Target, a DNA-binding response regulator of the OmpR family from the Rhizobium/Agrobacterium group: MADRLILLLEDQPLISLDIEEALTDKGMSNFVTLRSQKEAMAWLERSSPDFVLLDLYLNDGDSQPVLARLQKNSIPFMIYTGSEKPPEWNAALFEGSEWMSKPSDPDALADRIRTRLAVI

Starting binder, a 120-residue nanobody: QVQLVESGGGVVQPGRSLRLSCAASGFTFIRHRSGWYRQAPGKQRELVASIWTFGGFTNYADSVKGRFTISRDNSKNTMYLQMNSLKPEDTAVYYCAKKAYVSGTSETYWGQGTQVTVSS

In silico complex, binder last:
């Protein structure tokens, strides 16, 4: 559990810091936080996370390229966003996805991630 | 330099109330969860209550749920702990704490503590 690598894709620092602390409180201390779609795509070229938590929209664009990469490589993920599912995006991007709406209790978010990591 | 100063402690009878204050001063950090901790003689310091940065979600130790309320006044940079229906087992030194994320490192800042004594 503590050795599982989690990618957090979140551009708002106060949100990412709450998530990081909640994860740490529950023994999930192996994470990388990235704040842009470009950073995430570059990072995924050289690394493979065990789980991804991501928002749909970031300051440099949307997460469609990241979602496509996660689906292609069968990397588990959860969407944490204040946005609705965009109907114009390819539905395959969301196959098997789980959603939590912003704002959510960081303890509840971390508990859900822990549950997802336990079945991988 | 971040400084945290607790006040409002004292000696009270069981069933009475106290309100603790934590005044924060210093330069800007990226801020995390803020909270109140307590340490009774011969025991480890324990979390009493915390408040998350995004969304304002709160968490309480089971022993104080329904009796204590954490709150924050951002205009005064002050955090509060309203303690109602006090019991002798609430006797402890109470500390406020704030986590800050600086240059990729999480640091915890502690106040000097304020004594709360509940006895008949």
């Amino acid at each position: 559990m503590a050795d599982r690598l989690i990618l957090l894709l979140e551009d708002q620092p106060l949100i990412s810091l709450d998530i990081e602390e909640a994860l740490t409180d529950k023994g999930m201390s192996n994470f990388v936080t990235l704040r842009s779609q470009k950073e995430a795509m570059a990072w995924l070229e050289r690394s493979s996370p065990d789980f991804v938590l991501l928002d749909l929209y970031l300051n440099d664009g949307d997460s469609q390229p990241v979602l496509a990469r996660l689906q292609k490589n069968s990397i588990p993920f959860m969407i944490y966003t204040g946005s609705e599912k965009p109907p114009e995006w390819n539905a395959a991007l969301f196959e098997g996805s789980e959603w939590m709406s912003k704002p959510s209790d960081p303890d509840a978010l971390a508990d859900r991630i822990r549950t997802r990591l336990a079945v991988i | 330099q971040v400084q945290l100063v607790e006040s409002g402690g004292g000696v009270v009878q069981p069933g009475r109330s106290l309100r603790l204050s934590c005044a924060a001063s210093g330069f800007t950090f990226i801020r995390h969860r803020s909270g109140w901790y307590r340490q009774a003689p011969g025991k480890q310091r324990e979390l009493v209550a915390s408040i998350w940065t995004f969304g304002g979600f709160t968490n309480y130790a089971d022993s104080v749920k329904g009796r204590f309320t954490i709150s924050r006044d951002n205009s005064k940079n002050t955090m509060y702990l309203q303690m109602n229906s006090l019991k002798p087992e609430d006797t402890a030194v109470y500390y406020c704490a704030k986590k800050a994320y600086v240059s990729g490192t999480s640091e915890t800042y502690w106040g000097q503590g304020t004594q709360v004594t509940v006895s008949s």

The site on the target combined hydrophobic helix residues (L14, I15, L17), acidic helix residues (D18, E21, D25), and a loop (P103 to D105) leading into another helix at P106 and D107. The binder's CDR1 lay against L17, its CDR2 reached from L14 across to the loop, and its R33 and K99 formed salt bridges with E21. All structures and outcomes here were computed, and none was tested by experiment.

## Mutant 1

After R31N, W52S and F54W, predicted affinity was far lower than for the starting design. No reliable pose emerged. Binder W52 had covered target D18, E21, A22, P106 and D107, a surface serine probably could not fill, although the three changes were not separated.

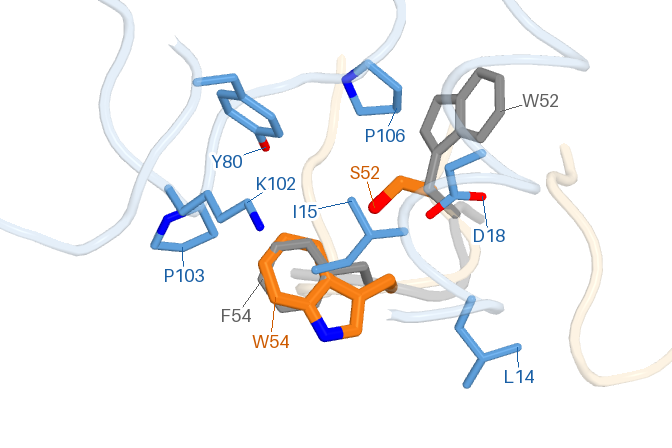
F54W and W52S near target I15, D18 and P106, with old side chains gray, new ones orange and target residues blue. Only one of the repeated predictions is pictured each time, with dashes for its possible hydrogen bonds; a bond that most other predictions lack is treated as absent in the text.

## Mutant 2

I30T, T53S and F57V were a probable impairment, and the binder's placement became uncertain. Binder I30 had touched target L17, T53 had touched L14 and hydrogen-bonded to D18, and F57 had covered the loop. Each replacement was smaller, suggesting lost packing.

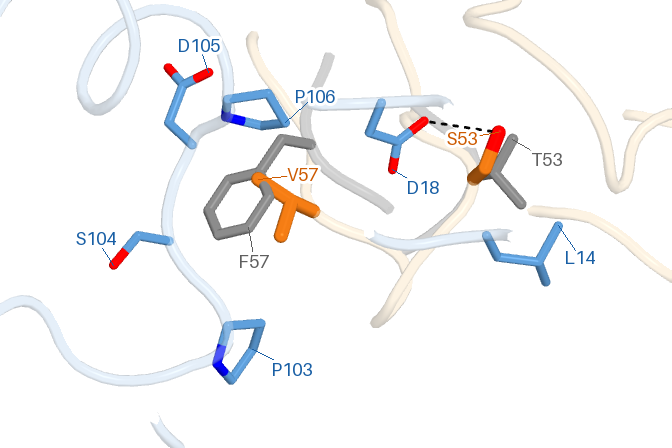
F57V and T53S near target L14, D18 and P103 to P106.

## Mutant 3

Against the starting design, I30F, H32I and F54K ranked far worse. No dependable complex was predicted. Binder F54 had rested on target I15, K102 and P103, where lysine would plausibly meet both nonpolar surface and a like charge, but the other changes may have contributed.

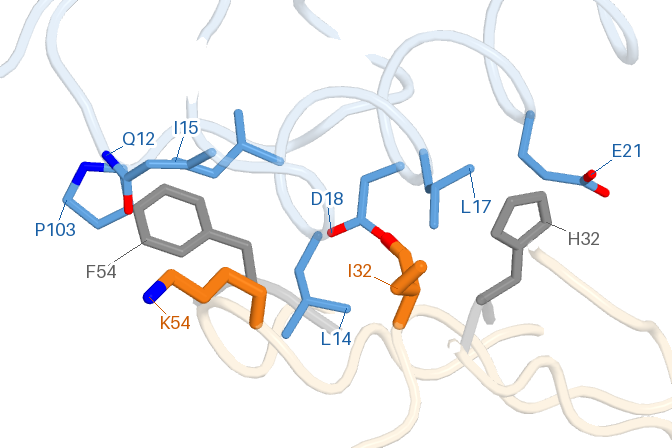
F54K and H32I near target I15, L17, E21 and P103.

## Mutant 4

With F57L in place, predicted engagement was far worse than for the starting design. The binder's F57 ring had lain along target P103, S104, D105 and P106, and leucine gave no settled pose. Hydrophobicity alone seemed insufficient here, perhaps because prolines stack well against flat aromatic rings.

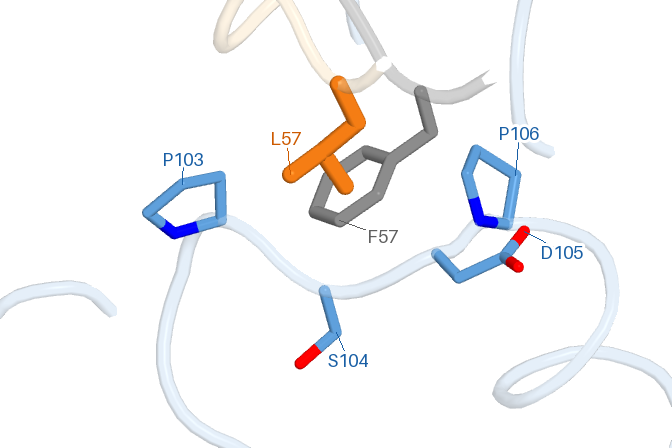
F57L beside target P103 to P106.

## Mutant 5

Relative to the starting design, G55D made the modelled interaction far weaker. Binder G55 had only grazed target P103, yet the pose became unreliable. Aspartate may have crowded the loop, strained a turn suited to glycine, or been repelled by the acidic site.

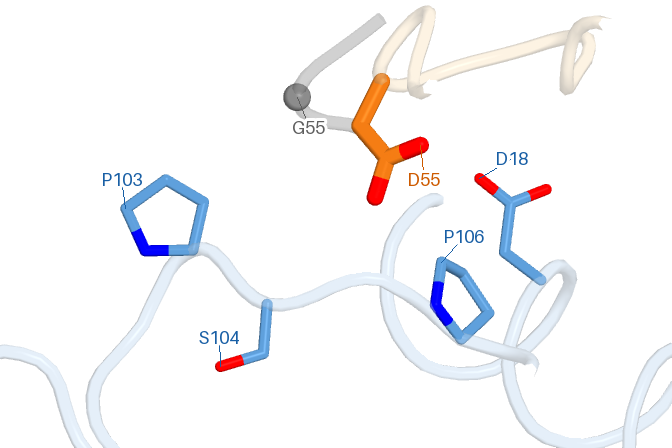
G55D near target D18, P103, S104 and P106.

## Mutant 6

After I30M, H32I and T53Y, predicted affinity was about the same. Binder M30 reached target L14 as well as L17, I32 met E21, and R33 and W52 gained polar contacts with D107. However, binder positions 53 and 54 lost their hydrogen bonds to target D18 and some packing. Gains and losses apparently cancelled, and the changes were not kept.

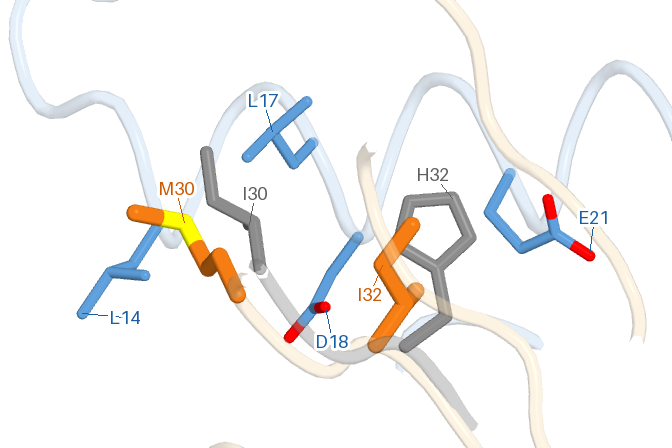
I30M and H32I near target L14, L17 and E21, with the old binder laid onto the new pose.

## Mutant 7

F54W alone probably made no difference to binding. Tryptophan kept the old contacts, including the backbone hydrogen bond to target D18, and added L14. This suggested that mutant 1 had suffered from its other changes or their combination. The starting design remained the best design so far.

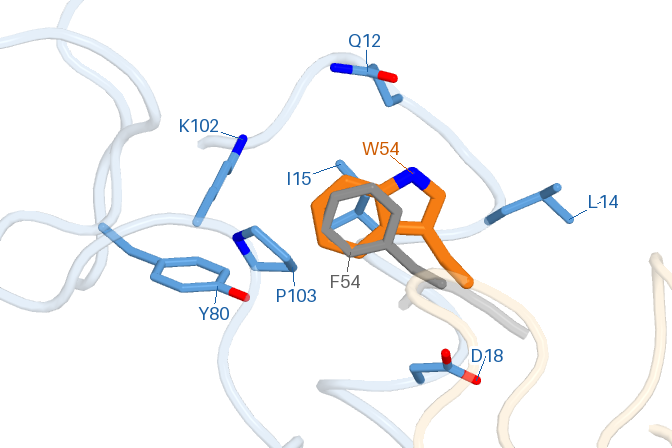
F54W among target L14, I15, D18, K102 and P103.

## Mutant 8

Against the starting design, H32L, F54L and S106F ranked better. In the binder's CDR3, S106 had made no lasting contact, whereas F106 lay across target L17, E20, E21 and T24. Binder L32 touched E21 as well as L17, while L54 retained I15 but gave up the ring's other contacts. Broader coverage of the helix plausibly outweighed the losses, and all three changes were carried forward.

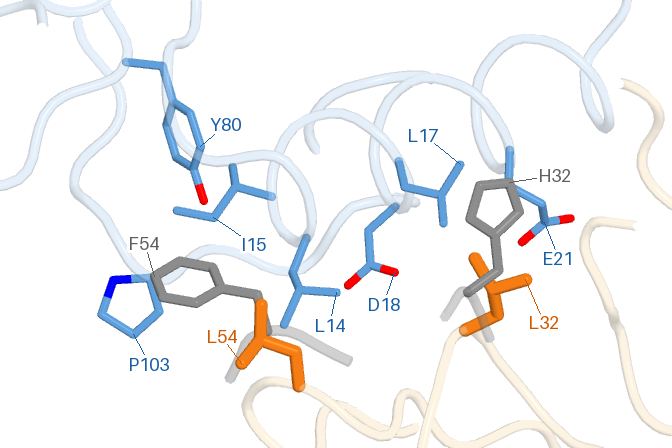
F54L and H32L near target I15, L17, E21 and P103.

## Mutant 9

With W52R, T58E and K99R in place, the target was predicted to be engaged better than by mutant 8. Binder W52 had offered packing and hydrogen bonds; R52 formed salt bridges with target D18, E21 and D107 while still touching P106, a likely better match for this acidic cluster. Binder position 58 still only brushed D105, and R99 kept the bridge to E21 but not D25. This became the best design so far.

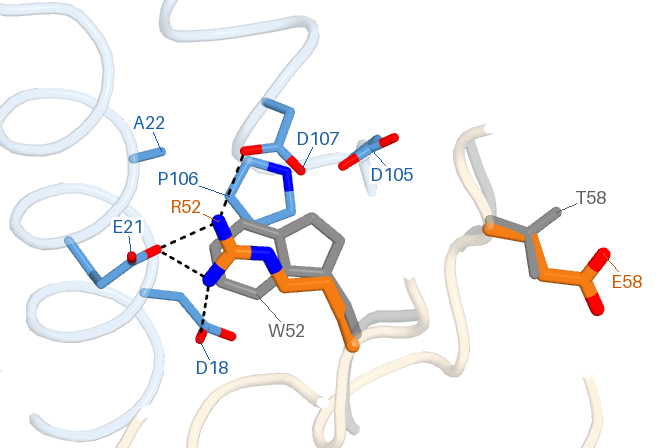
W52R and T58E near target D18, E21, D105 and D107.

## Mutant 10

Relative to mutant 9, I30L, R33N and N59S made the predicted interaction far weaker, leaving no trustworthy pose. Binder R33 had bridged target E21, D25 and D107, which neutral asparagine could not do. Disturbing the hydrogen bond from binder N59 to target D105, or the packing of binder I30, may also have mattered.

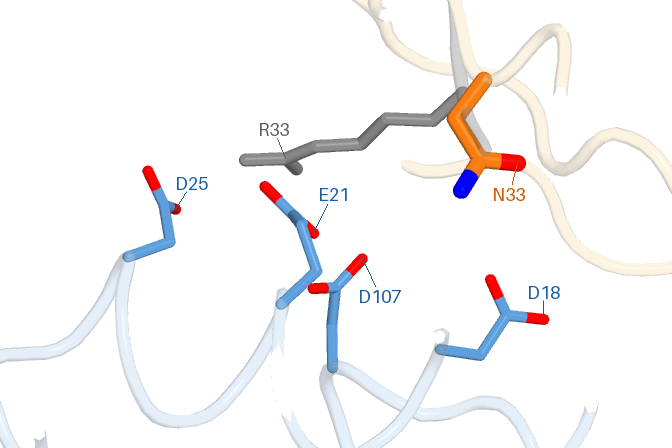
R33N near target E21, D25 and D107, with the mutant laid onto the earlier design's pose.

## Mutant 11

After L54V, F57Y and N59P, computed affinity was far lower, and the binder could not be placed with confidence. Valine may have been too short to reach target L14 and I15, proline could not donate the hydrogen bond to D105, and tyrosine added a hydroxyl beside the loop. Their separate effects were unresolved.

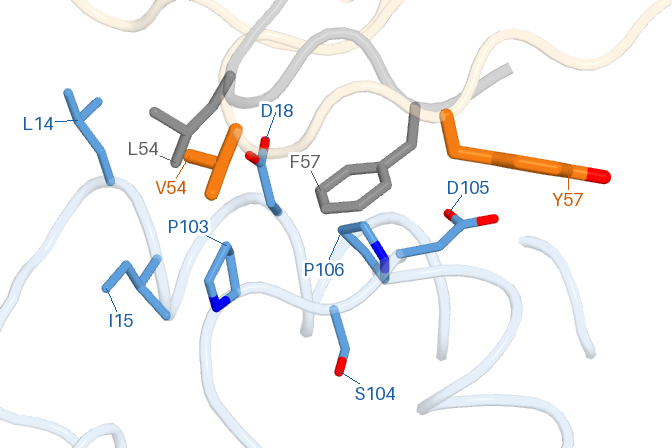
F57Y and L54V near target L14, I15 and P103 to P106.

## Mutant 12

The reversion R52W was a probable large impairment. Tryptophan again packed broadly and hydrogen-bonded to target D105 and D107, but the salt bridges from this position vanished. This single change isolated the value of binder R52 and suggested that matching charge mattered more here than covering surface.

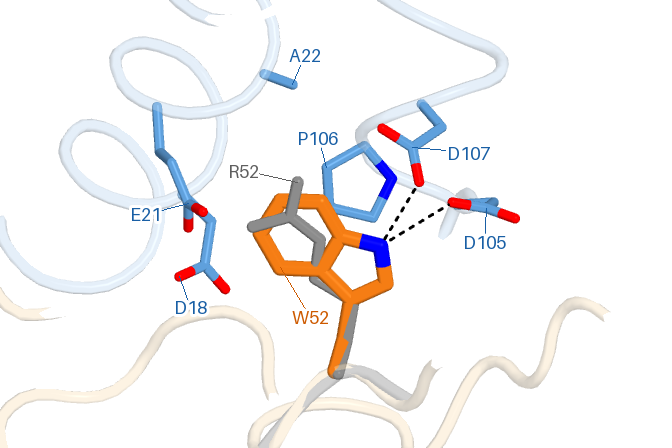
R52W among target D18, E21, A22 and D105 to D107.

## Mutant 13

Against mutant 9, R52Y, L54Y and F57Q ranked far worse. No convincing pose was found. The binder had lost both its charge facing target D18, E21 and D107 and its ring against the loop, either of which could have been costly; the part played by L54Y was unclear.

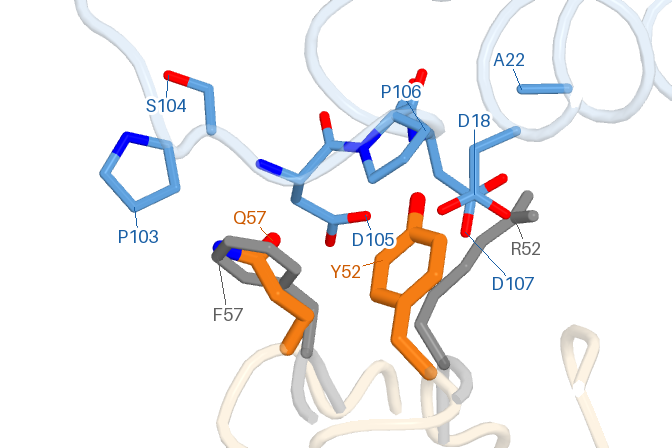
R52Y and F57Q near target D18 and P103 to D107, with the mutant laid onto the earlier design's pose.

## Mutant 14

With R31V in place, modelled engagement was far better than for mutant 9. Neither residue at this CDR1 position touched the target consistently, and binder R33 lost its salt bridge to target D107, so the contacts did not explain the gain. The change was kept, giving a new best design so far.

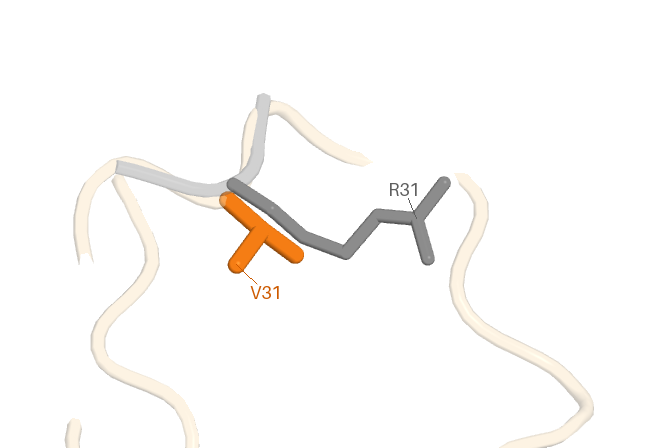
R31V, with no target residue close enough to be drawn.

## Mutant 15

Relative to mutant 14, R52Y, F57H and F106N made the expected interaction far weaker. The pose was uncertain. The changes removed the arginine at the target's acidic cluster and put more polar residues against both its loop and its helix, probably weakening several anchors at once.

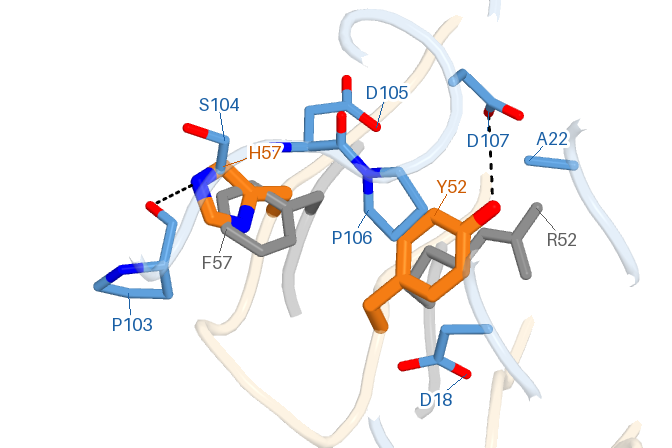
R52Y and F57H near target D18, A22 and P103 to D107.

## Mutant 16

After F57R, predicted affinity was lower. Of the target stretch from P103 to P106, arginine touched only D105, and binder N59 lost its hydrogen bonds to D105 and D107. Binder R99 gained a bridge to target D25, evidently too little compensation. As with leucine, the loop seemed to prefer the flat ring.

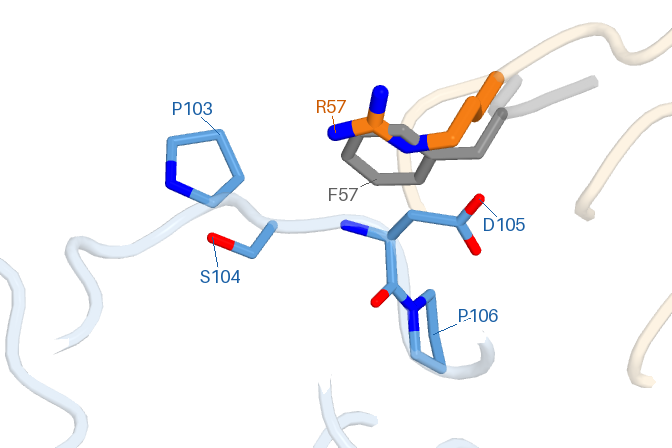
F57R beside target P103 to P106.

## Mutant 17

I30V, F57Y and F106Y were a probable impairment compared with mutant 14. Binder Y106 gained hydrogen bonds to target E20 and the L17 backbone but stopped packing against L17 and T24. Binder Y57 lost P103, L54 lost I15, and V30 scarcely reached L14. The new polar contacts apparently did not repay the lost packing.

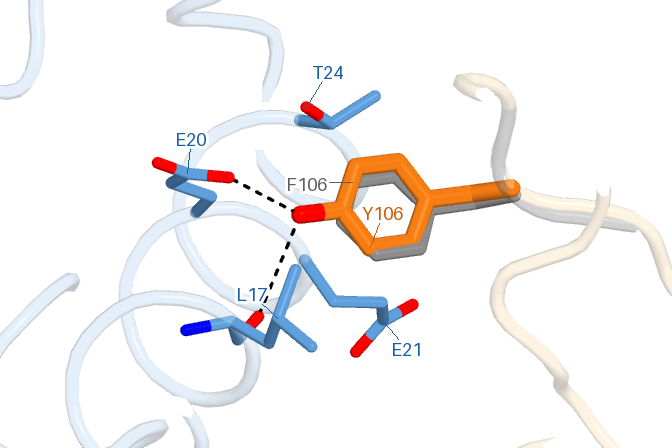
F106Y beside target L17, E20, E21 and T24.

## The best design and its lessons

Mutant 14 was best overall and ranked far above the start in the predictions. It carried R31V, H32L, W52R, F54L, T58E, K99R and S106F.

Its sequence: QVQLVESGGGVVQPGRSLRLSCAASGFTFIVLRSGWYRQAPGKQRELVASIRTLGGFENYADSVKGRFTISRDNSKNTMYLQMNSLKPEDTAVYYCAKRAYVSGTFETYWGQGTQVTVSS

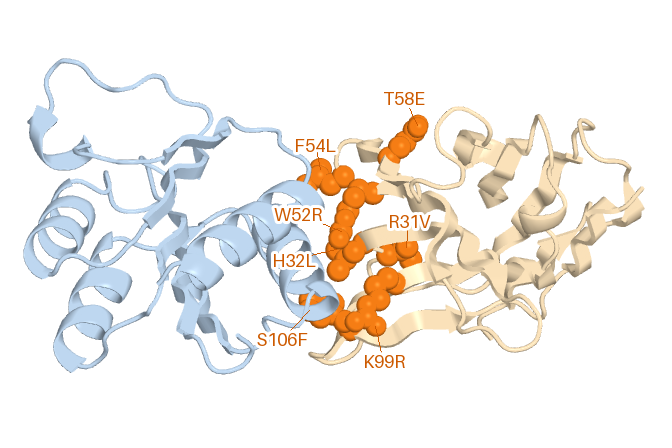
The final complex, with the target pale blue, the binder pale orange and side chains that differ from the start as orange spheres.

The predictions favored positive charge facing target D18, E21, D25 and D107, supplied by binder R33, R52 and R99, with the clearest evidence for R52. Around these charges they favored nonpolar packing: binder F57 along target P103 to P106, binder L32 and F106 around target L17 and E21, and binder I30 and L54 at the target's L14 and I15 patch. Binder N59 added hydrogen bonds to target D105 and D107. Valine was strongly preferred to arginine at binder position 31, for no visible reason.

The changes to avoid, each disfavored on its own, were replacing binder F57 with leucine or arginine, G55 with aspartate, and R52 with tryptophan. Combined changes suggested, less firmly, keeping R33 and N59 and not trading the phenylalanines at binder positions 57 and 106 for more polar side chains.